User: A lone histidine sits among aspartates and glutamates at this site on the PepSY-like domain of a putative beta-lactamase-inhibitor-like protein from a Pseudomonadota bacterium. The binder is a nanobody, and each chain is numbered sequentially.

Target: MALLLPGWAAADEKVPVDKLPQAVRAAIEQRFPGAELLKAERDVHRGQIEYEVKLRHEGRRYEVEVLENGEIRDIDRDD

Starting binder: QVQLVESGGGSVQAGGSLRLSCAASGSFISLSRMGWYRQAPGKQRELVAAINIYGRTKYADFVKGRFTISRDNAKNTVYLQMNSLKPEDTAVYYCKARPRDADPLGVTIPYWGQGTQVTVSS

How should I read the results?

Expert: All structures and outcomes here are computed, not measured. Each design is compared with the reference, the best so far. That is initially the starting binder, which has no reliable pose.

User: What do Gly106Ala and Val107Ile do in CDR3?

Expert: Predicted affinity increases, and this design becomes the reference. A pose emerges with Ile107 against the target's Tyr62 and Ile75, while Ala106 only grazes Ile75. The larger hydrophobic side chain may suit that patch, though the edits are not separated.

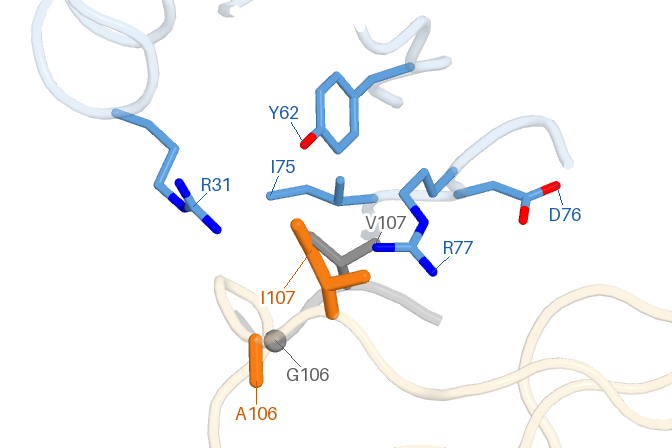
Val107Ile and Gly106Ala near target Tyr62 and Ile75, with old side chains gray, new ones orange and target residues blue. Throughout, dashed lines are the polar contacts of just the one model drawn; the description keeps to bonds found in a majority of the models.

User: And Tyr54Asn with Arg56Lys in CDR2?

Expert: Predicted binding is weaker. Tyr54 lies against target Arg73 and hydrogen-bonds to it, with backbone bonds to His45 and Arg46; asparagine merely brushes the latter pair. Arg56 forms salt bridges with target Asp12, Asp43, Glu50 and Glu52, whereas lysine keeps only Asp43. Either loss could matter.

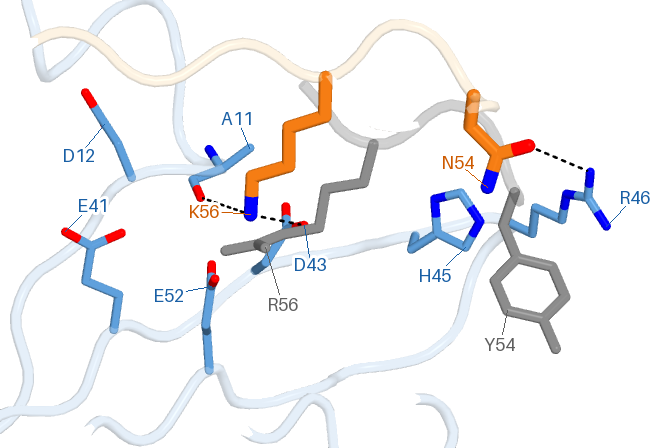
Arg56Lys and Tyr54Asn near target Asp43, His45 and Arg46.

User: What about Ser32Tyr in CDR1 with Tyr59Gln in CDR2?

Expert: The pair is computed to be unfavorable. Ser32's hydrogen bond to target Asp74 disappears, and position 59 makes no lasting contact either way. The pose shifts, and binder Arg33 trades the target's Glu52, Glu63 and Asp76 for Asp74.

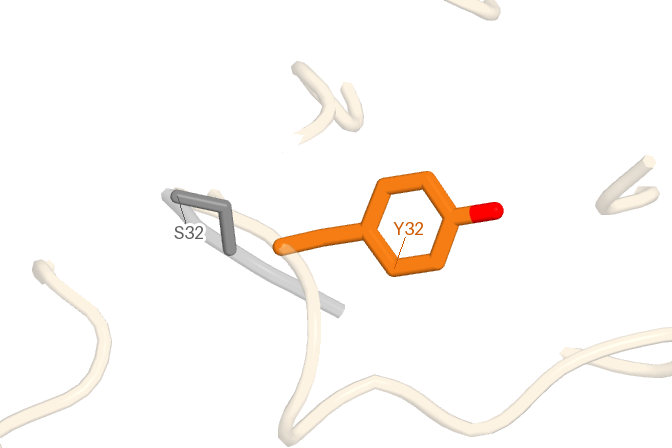
Ser32Tyr, with the old binder laid onto the new pose.

User: How does Ser32Arg fare with Leu105Ile in CDR3?

Expert: Predicted affinity decreases, and no reliable pose remains. In the reference, Ser32 bonds to target Asp74, while Leu105 rests on target Ile72 and hydrogen-bonds through its backbone to Arg31. A bulkier residue at 32 or altered branching at 105 could be responsible.

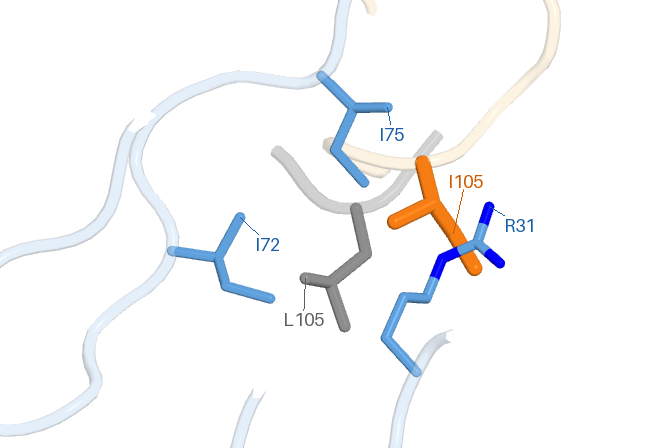
Leu105Ile laid onto the earlier pose, near target Arg31 and Ile72.

User: What happens with Thr57Ile in CDR2?

Expert: It is predicted to be tolerated, without a clear gain, so the reference stays. Both side chains just skim target Asp12.

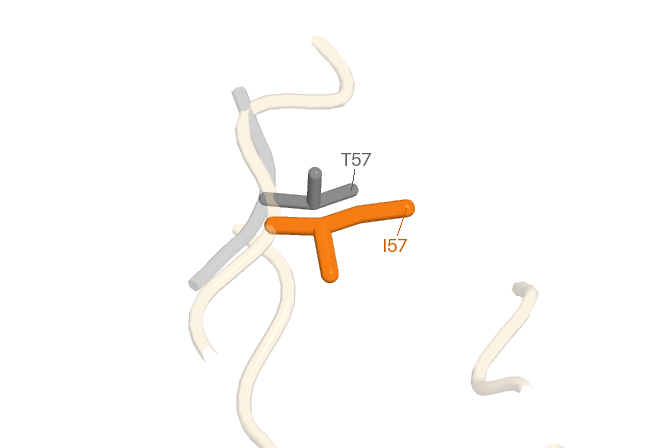
Close-up of Thr57Ile.

User: And Arg98Phe in CDR3?

Expert: Predicted binding is stronger, making this the new reference. Arginine's salt bridges to target Asp74 and Asp76 and its bond to the Ile75 backbone give way to a ring lying against Asp76 and Asp78. Binder Lys96 also gains a salt bridge to Asp78. Exposed ion pairs compete with water, so burying surface may be worth more here.

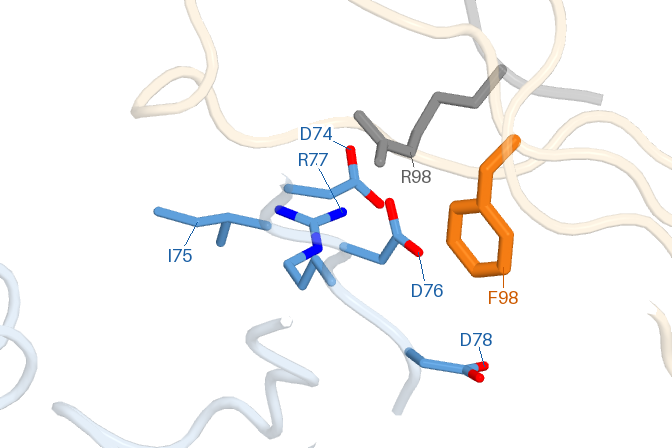
Arg98Phe beside target Asp76 and Asp78.

User: What about Arg33Asp in CDR1 with Phe98Ala, Pro104Gly and Leu105Gln?

Expert: Predicted affinity decreases sharply, and the model finds no dependable pose. Aspartate replaces an arginine paired with target Glu52, Glu63, Asp76 and Asp78, which plausibly turns attraction into repulsion. The other edits remove side chains resting on target Asp76, Asp78, Arg73 and Ile72, so the blame cannot be assigned.

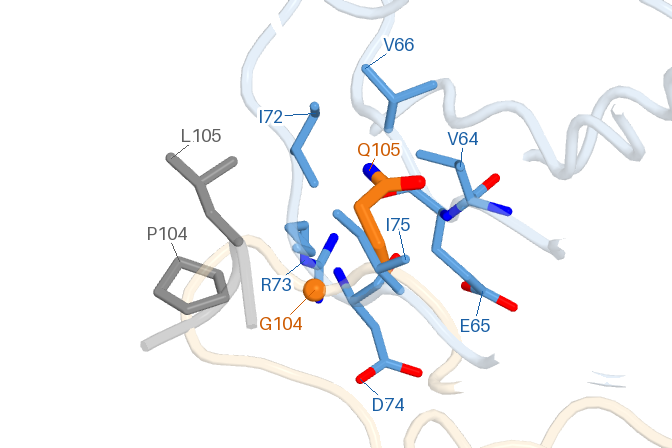
Leu105Gln and Pro104Gly laid onto the earlier pose, near target Ile72 and Arg73.

User: What does Ile109Asp do in CDR3?

Expert: It is predicted to be severely damaging. Isoleucine lies against target Arg77, and aspartate forms a salt bridge with it instead, while binder Lys96 loses its bridge to Asp78. The new pair probably cannot repay the lost packing and the cost of adding negative charge near an acidic surface.

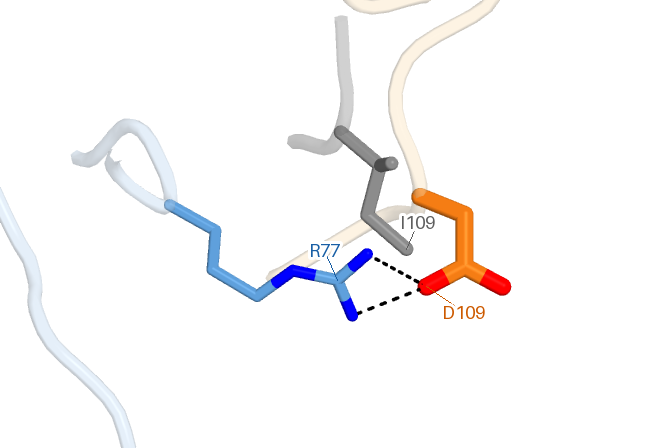
Ile109Asp beside target Arg77.

User: And Arg33Lys, Asn52Glu in CDR2, Pro104Phe and Leu105Tyr together?

Expert: Predicted binding is much weaker. Lys33 pairs with target Asp74 and Asp76 but misses Glu52, Glu63 and Asp78. The binder's new Glu52 lands near target Glu65, a likely repulsion. Phe104 and Tyr105 keep their predecessors' contacts, which casts suspicion on the edits at 33 and 52 without isolating either.

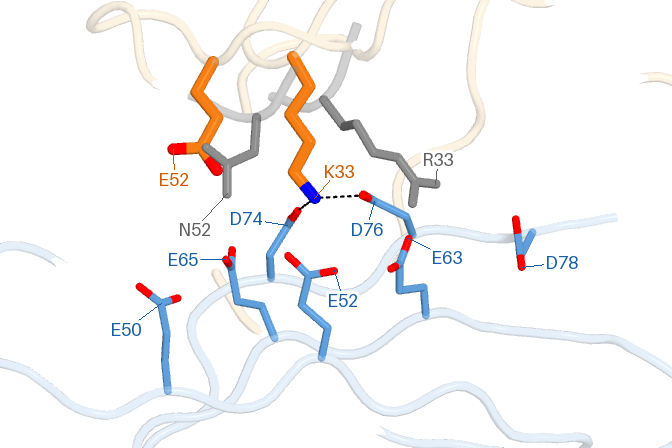
Arg33Lys and Asn52Glu among target Glu52, Glu63, Glu65 and Asp76.

User: How about Thr108Ser in CDR3?

Expert: The edit is computed to be favorable and joins the reference. Serine keeps the backbone-to-backbone hydrogen bonds with target Ile75 and Arg77 but drops threonine's additional bonds to Ile75 and Asp76. Binder Ser32 picks up Asp76, while Arg33 loses target Glu52. These exchanges do not clearly explain the gain.

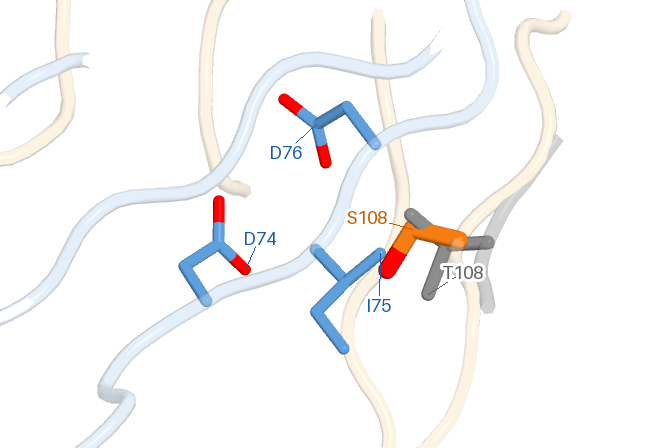
Thr108Ser beside target Ile75 and Asp76.

User: What comes of Arg33Lys, Arg56Tyr, Leu105Ala and Ala106Gly?

Expert: Predicted affinity decreases. Lys33 still reaches the target's acids, but Tyr56 swaps salt bridges with target Asp12, Glu41 and Glu52 for contact with His45 and Arg46. Ala105 no longer rests on target Ile72, Gly106 still grazes Ile75, and binder Ser32 loses its hydrogen bonds. Several losses could contribute.

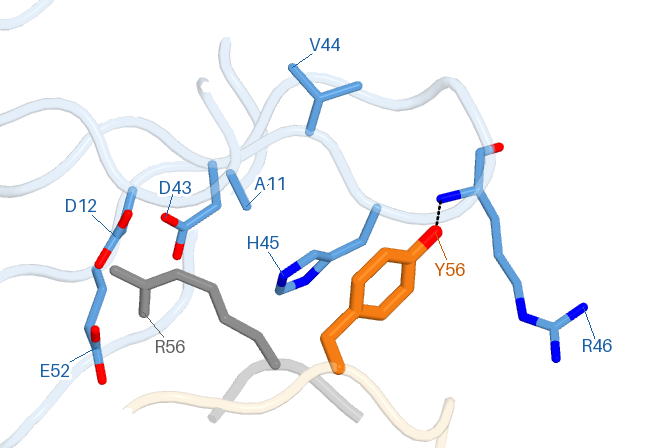
Arg56Tyr near target Asp12, His45 and Arg46.

User: And Arg56Lys alone?

Expert: Predicted binding is essentially unchanged, and the reference stands. Lysine loses target Asp12 and Glu52 but keeps the Glu41 salt bridge and the packing on Asp43. A positive charge seems sufficient. This points to Tyr54Asn in the earlier pairing, although the reference has since changed.

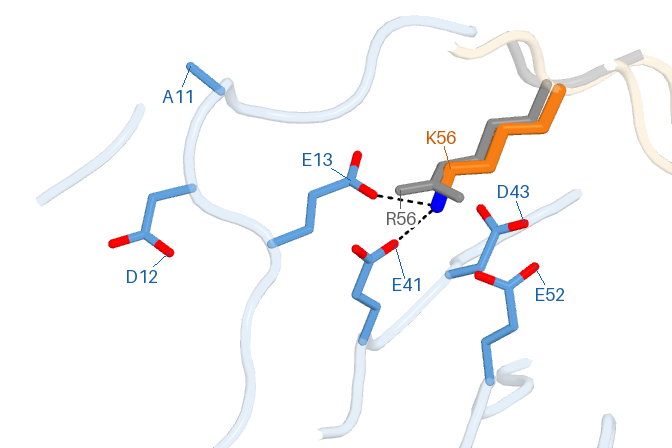
Arg56Lys near target Glu41 and Asp43.

User: What does Thr57Ala do?

Expert: It is computed to be neutral and is not carried forward. Neither residue holds a contact with the target.

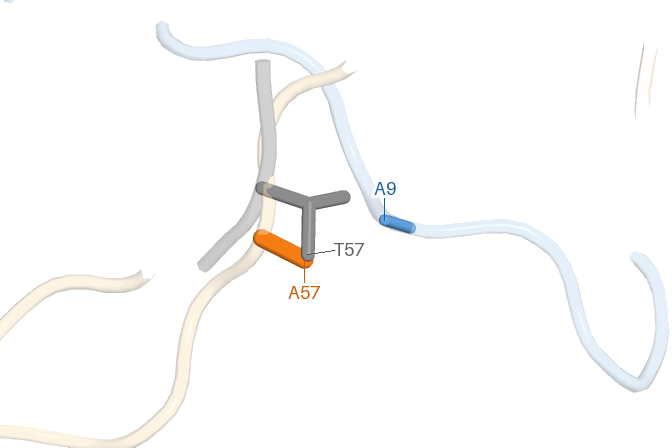
Thr57Ala near target Ala9.

User: What about Ile29Phe and Arg33Thr in CDR1, with Pro99Ile and Ala102Gly in CDR3?

Expert: Predicted affinity falls steeply, and the pose moves. Threonine offers a hydrogen bond to target Asp76, where arginine bridges Glu63, Asp76 and Asp78. The other edited positions have no persistent contacts, so the lost charge is the likeliest cause, though loop shape may also change.

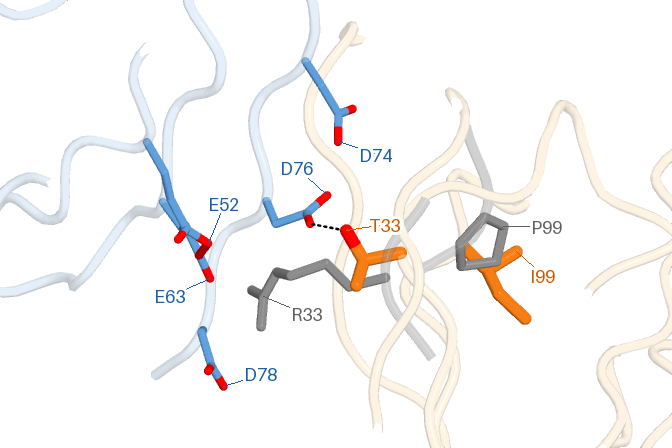
Arg33Thr and Pro99Ile, with target Glu63, Asp76 and Asp78.

User: And Asn52Thr and Ile53Arg in CDR2, with Pro99Val and Asp103Gly in CDR3?

Expert: The set is predicted to be advantageous and becomes the reference. Arg53 pairs with target Asp74, where isoleucine makes no lasting contact. Thr52, like asparagine, just skims target Glu65, and positions 99 and 103 stay out of contact. Adding a positive charge and removing a negative one should suit this acidic surface, but no single edit can be credited.

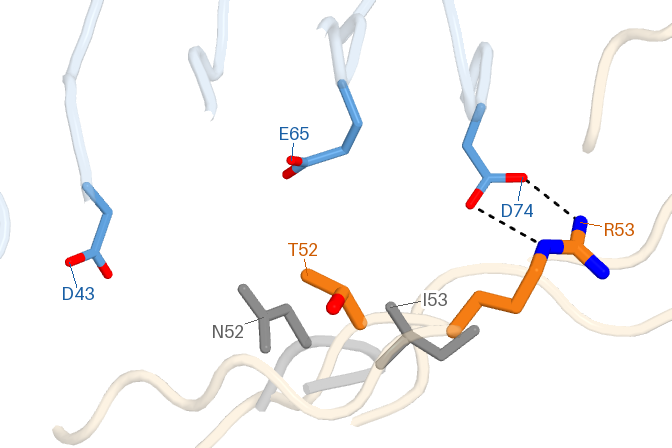
Ile53Arg and Asn52Thr near target Glu65 and Asp74.

User: How do Gly55Leu in CDR2 and Phe98Ile fare?

Expert: They are computed to be highly unfavorable. Ile98 keeps target Asp76 but lacks the ring's contact with Asp78. Leu55 loses glycine's light touch on target His45 and may strain the loop, since glycine allows backbone angles that leucine resists. Either edit could be the cause.

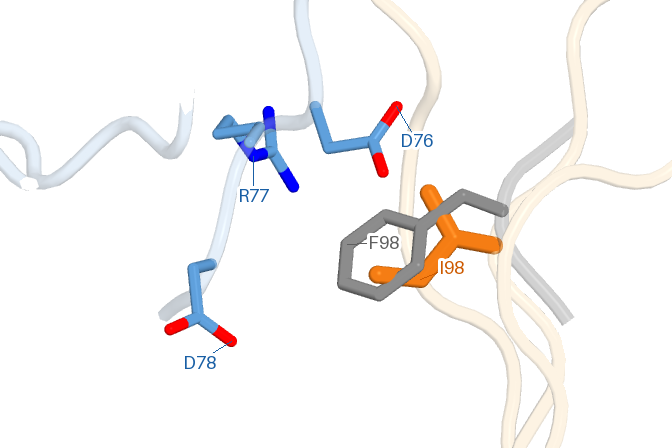
Phe98Ile beside target Asp76 and Asp78.

User: And Arg33Pro?

Expert: Predicted binding is far weaker. Arginine's salt bridges to target Glu52, Glu63 and Asp76 vanish, and proline scarcely reaches Asp76. Binder Ser32 and Lys96 also lose their bonds to the target. Lost charge and a constrained backbone probably both contribute.

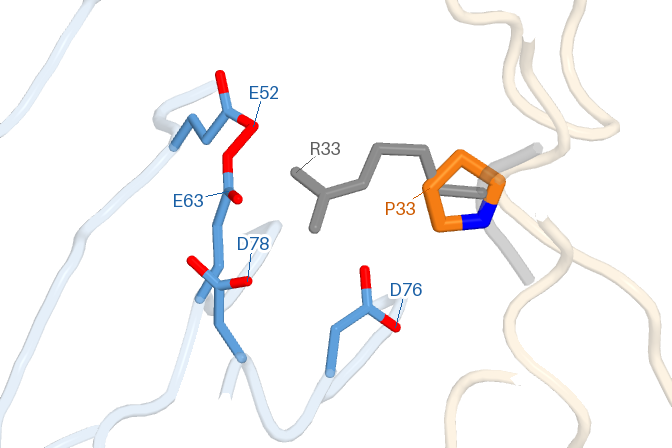
Arg33Pro near target Glu52, Glu63 and Asp76.

User: Which design is best overall?

Expert: It is the one carrying Asn52Thr, Ile53Arg, Arg98Phe, Pro99Val, Asp103Gly, Gly106Ala, Val107Ile and Thr108Ser. Its predicted binding is far stronger than the starting binder's, and its interface is modelled with confidence.

Final binder: QVQLVESGGGSVQAGGSLRLSCAASGSFISLSRMGWYRQAPGKQRELVAAITRYGRTKYADFVKGRFTISRDNAKNTVYLQMNSLKPEDTAVYYCKAFVRDAGPLAISIPYWGQGTQVTVSS

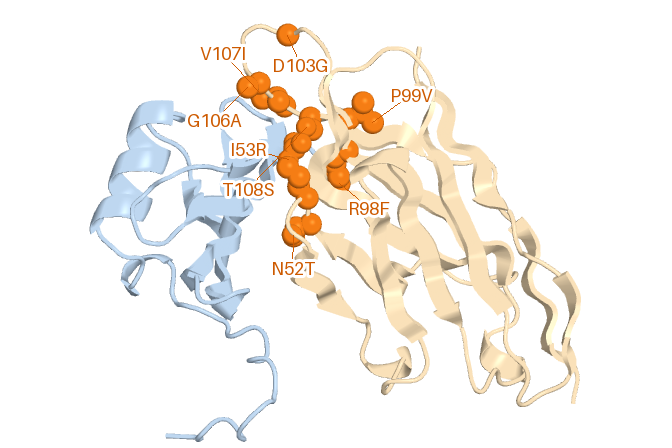
The final complex, with the target pale blue, the binder pale orange and side chains that differ from the start as orange spheres.

User: So what does this target want from a binder?

Expert: The predictions favor positive side chains facing its acids. Binder Arg33 meets target Glu52, Glu63 and Asp76; Arg53 meets Asp74; Lys58 meets Asp12, Glu41 and Glu52; and Lys96 meets Asp78. Either arginine or lysine suits position 56, near target Asp43.

They also favor close packing: binder Tyr54 on target Arg73, Phe98 on Asp76 and Asp78, Ile107 on Tyr62 and Ile75, and isoleucine retained at 109. Small polar residues complete the fit, with Ser32 bonding to target Asp74 and Asp76, and Ser108 pairing its backbone with Ile75 and Arg77. Position 57 is permissive.

The predictions argue against removing the charge at binder position 33 or placing aspartate at 109. Less certainly, because these edits come in groups, they disfavor an acid at 52, bulk at 32 or 55, replacing Leu105, and trading the rings at 54 and 98 for smaller uncharged side chains.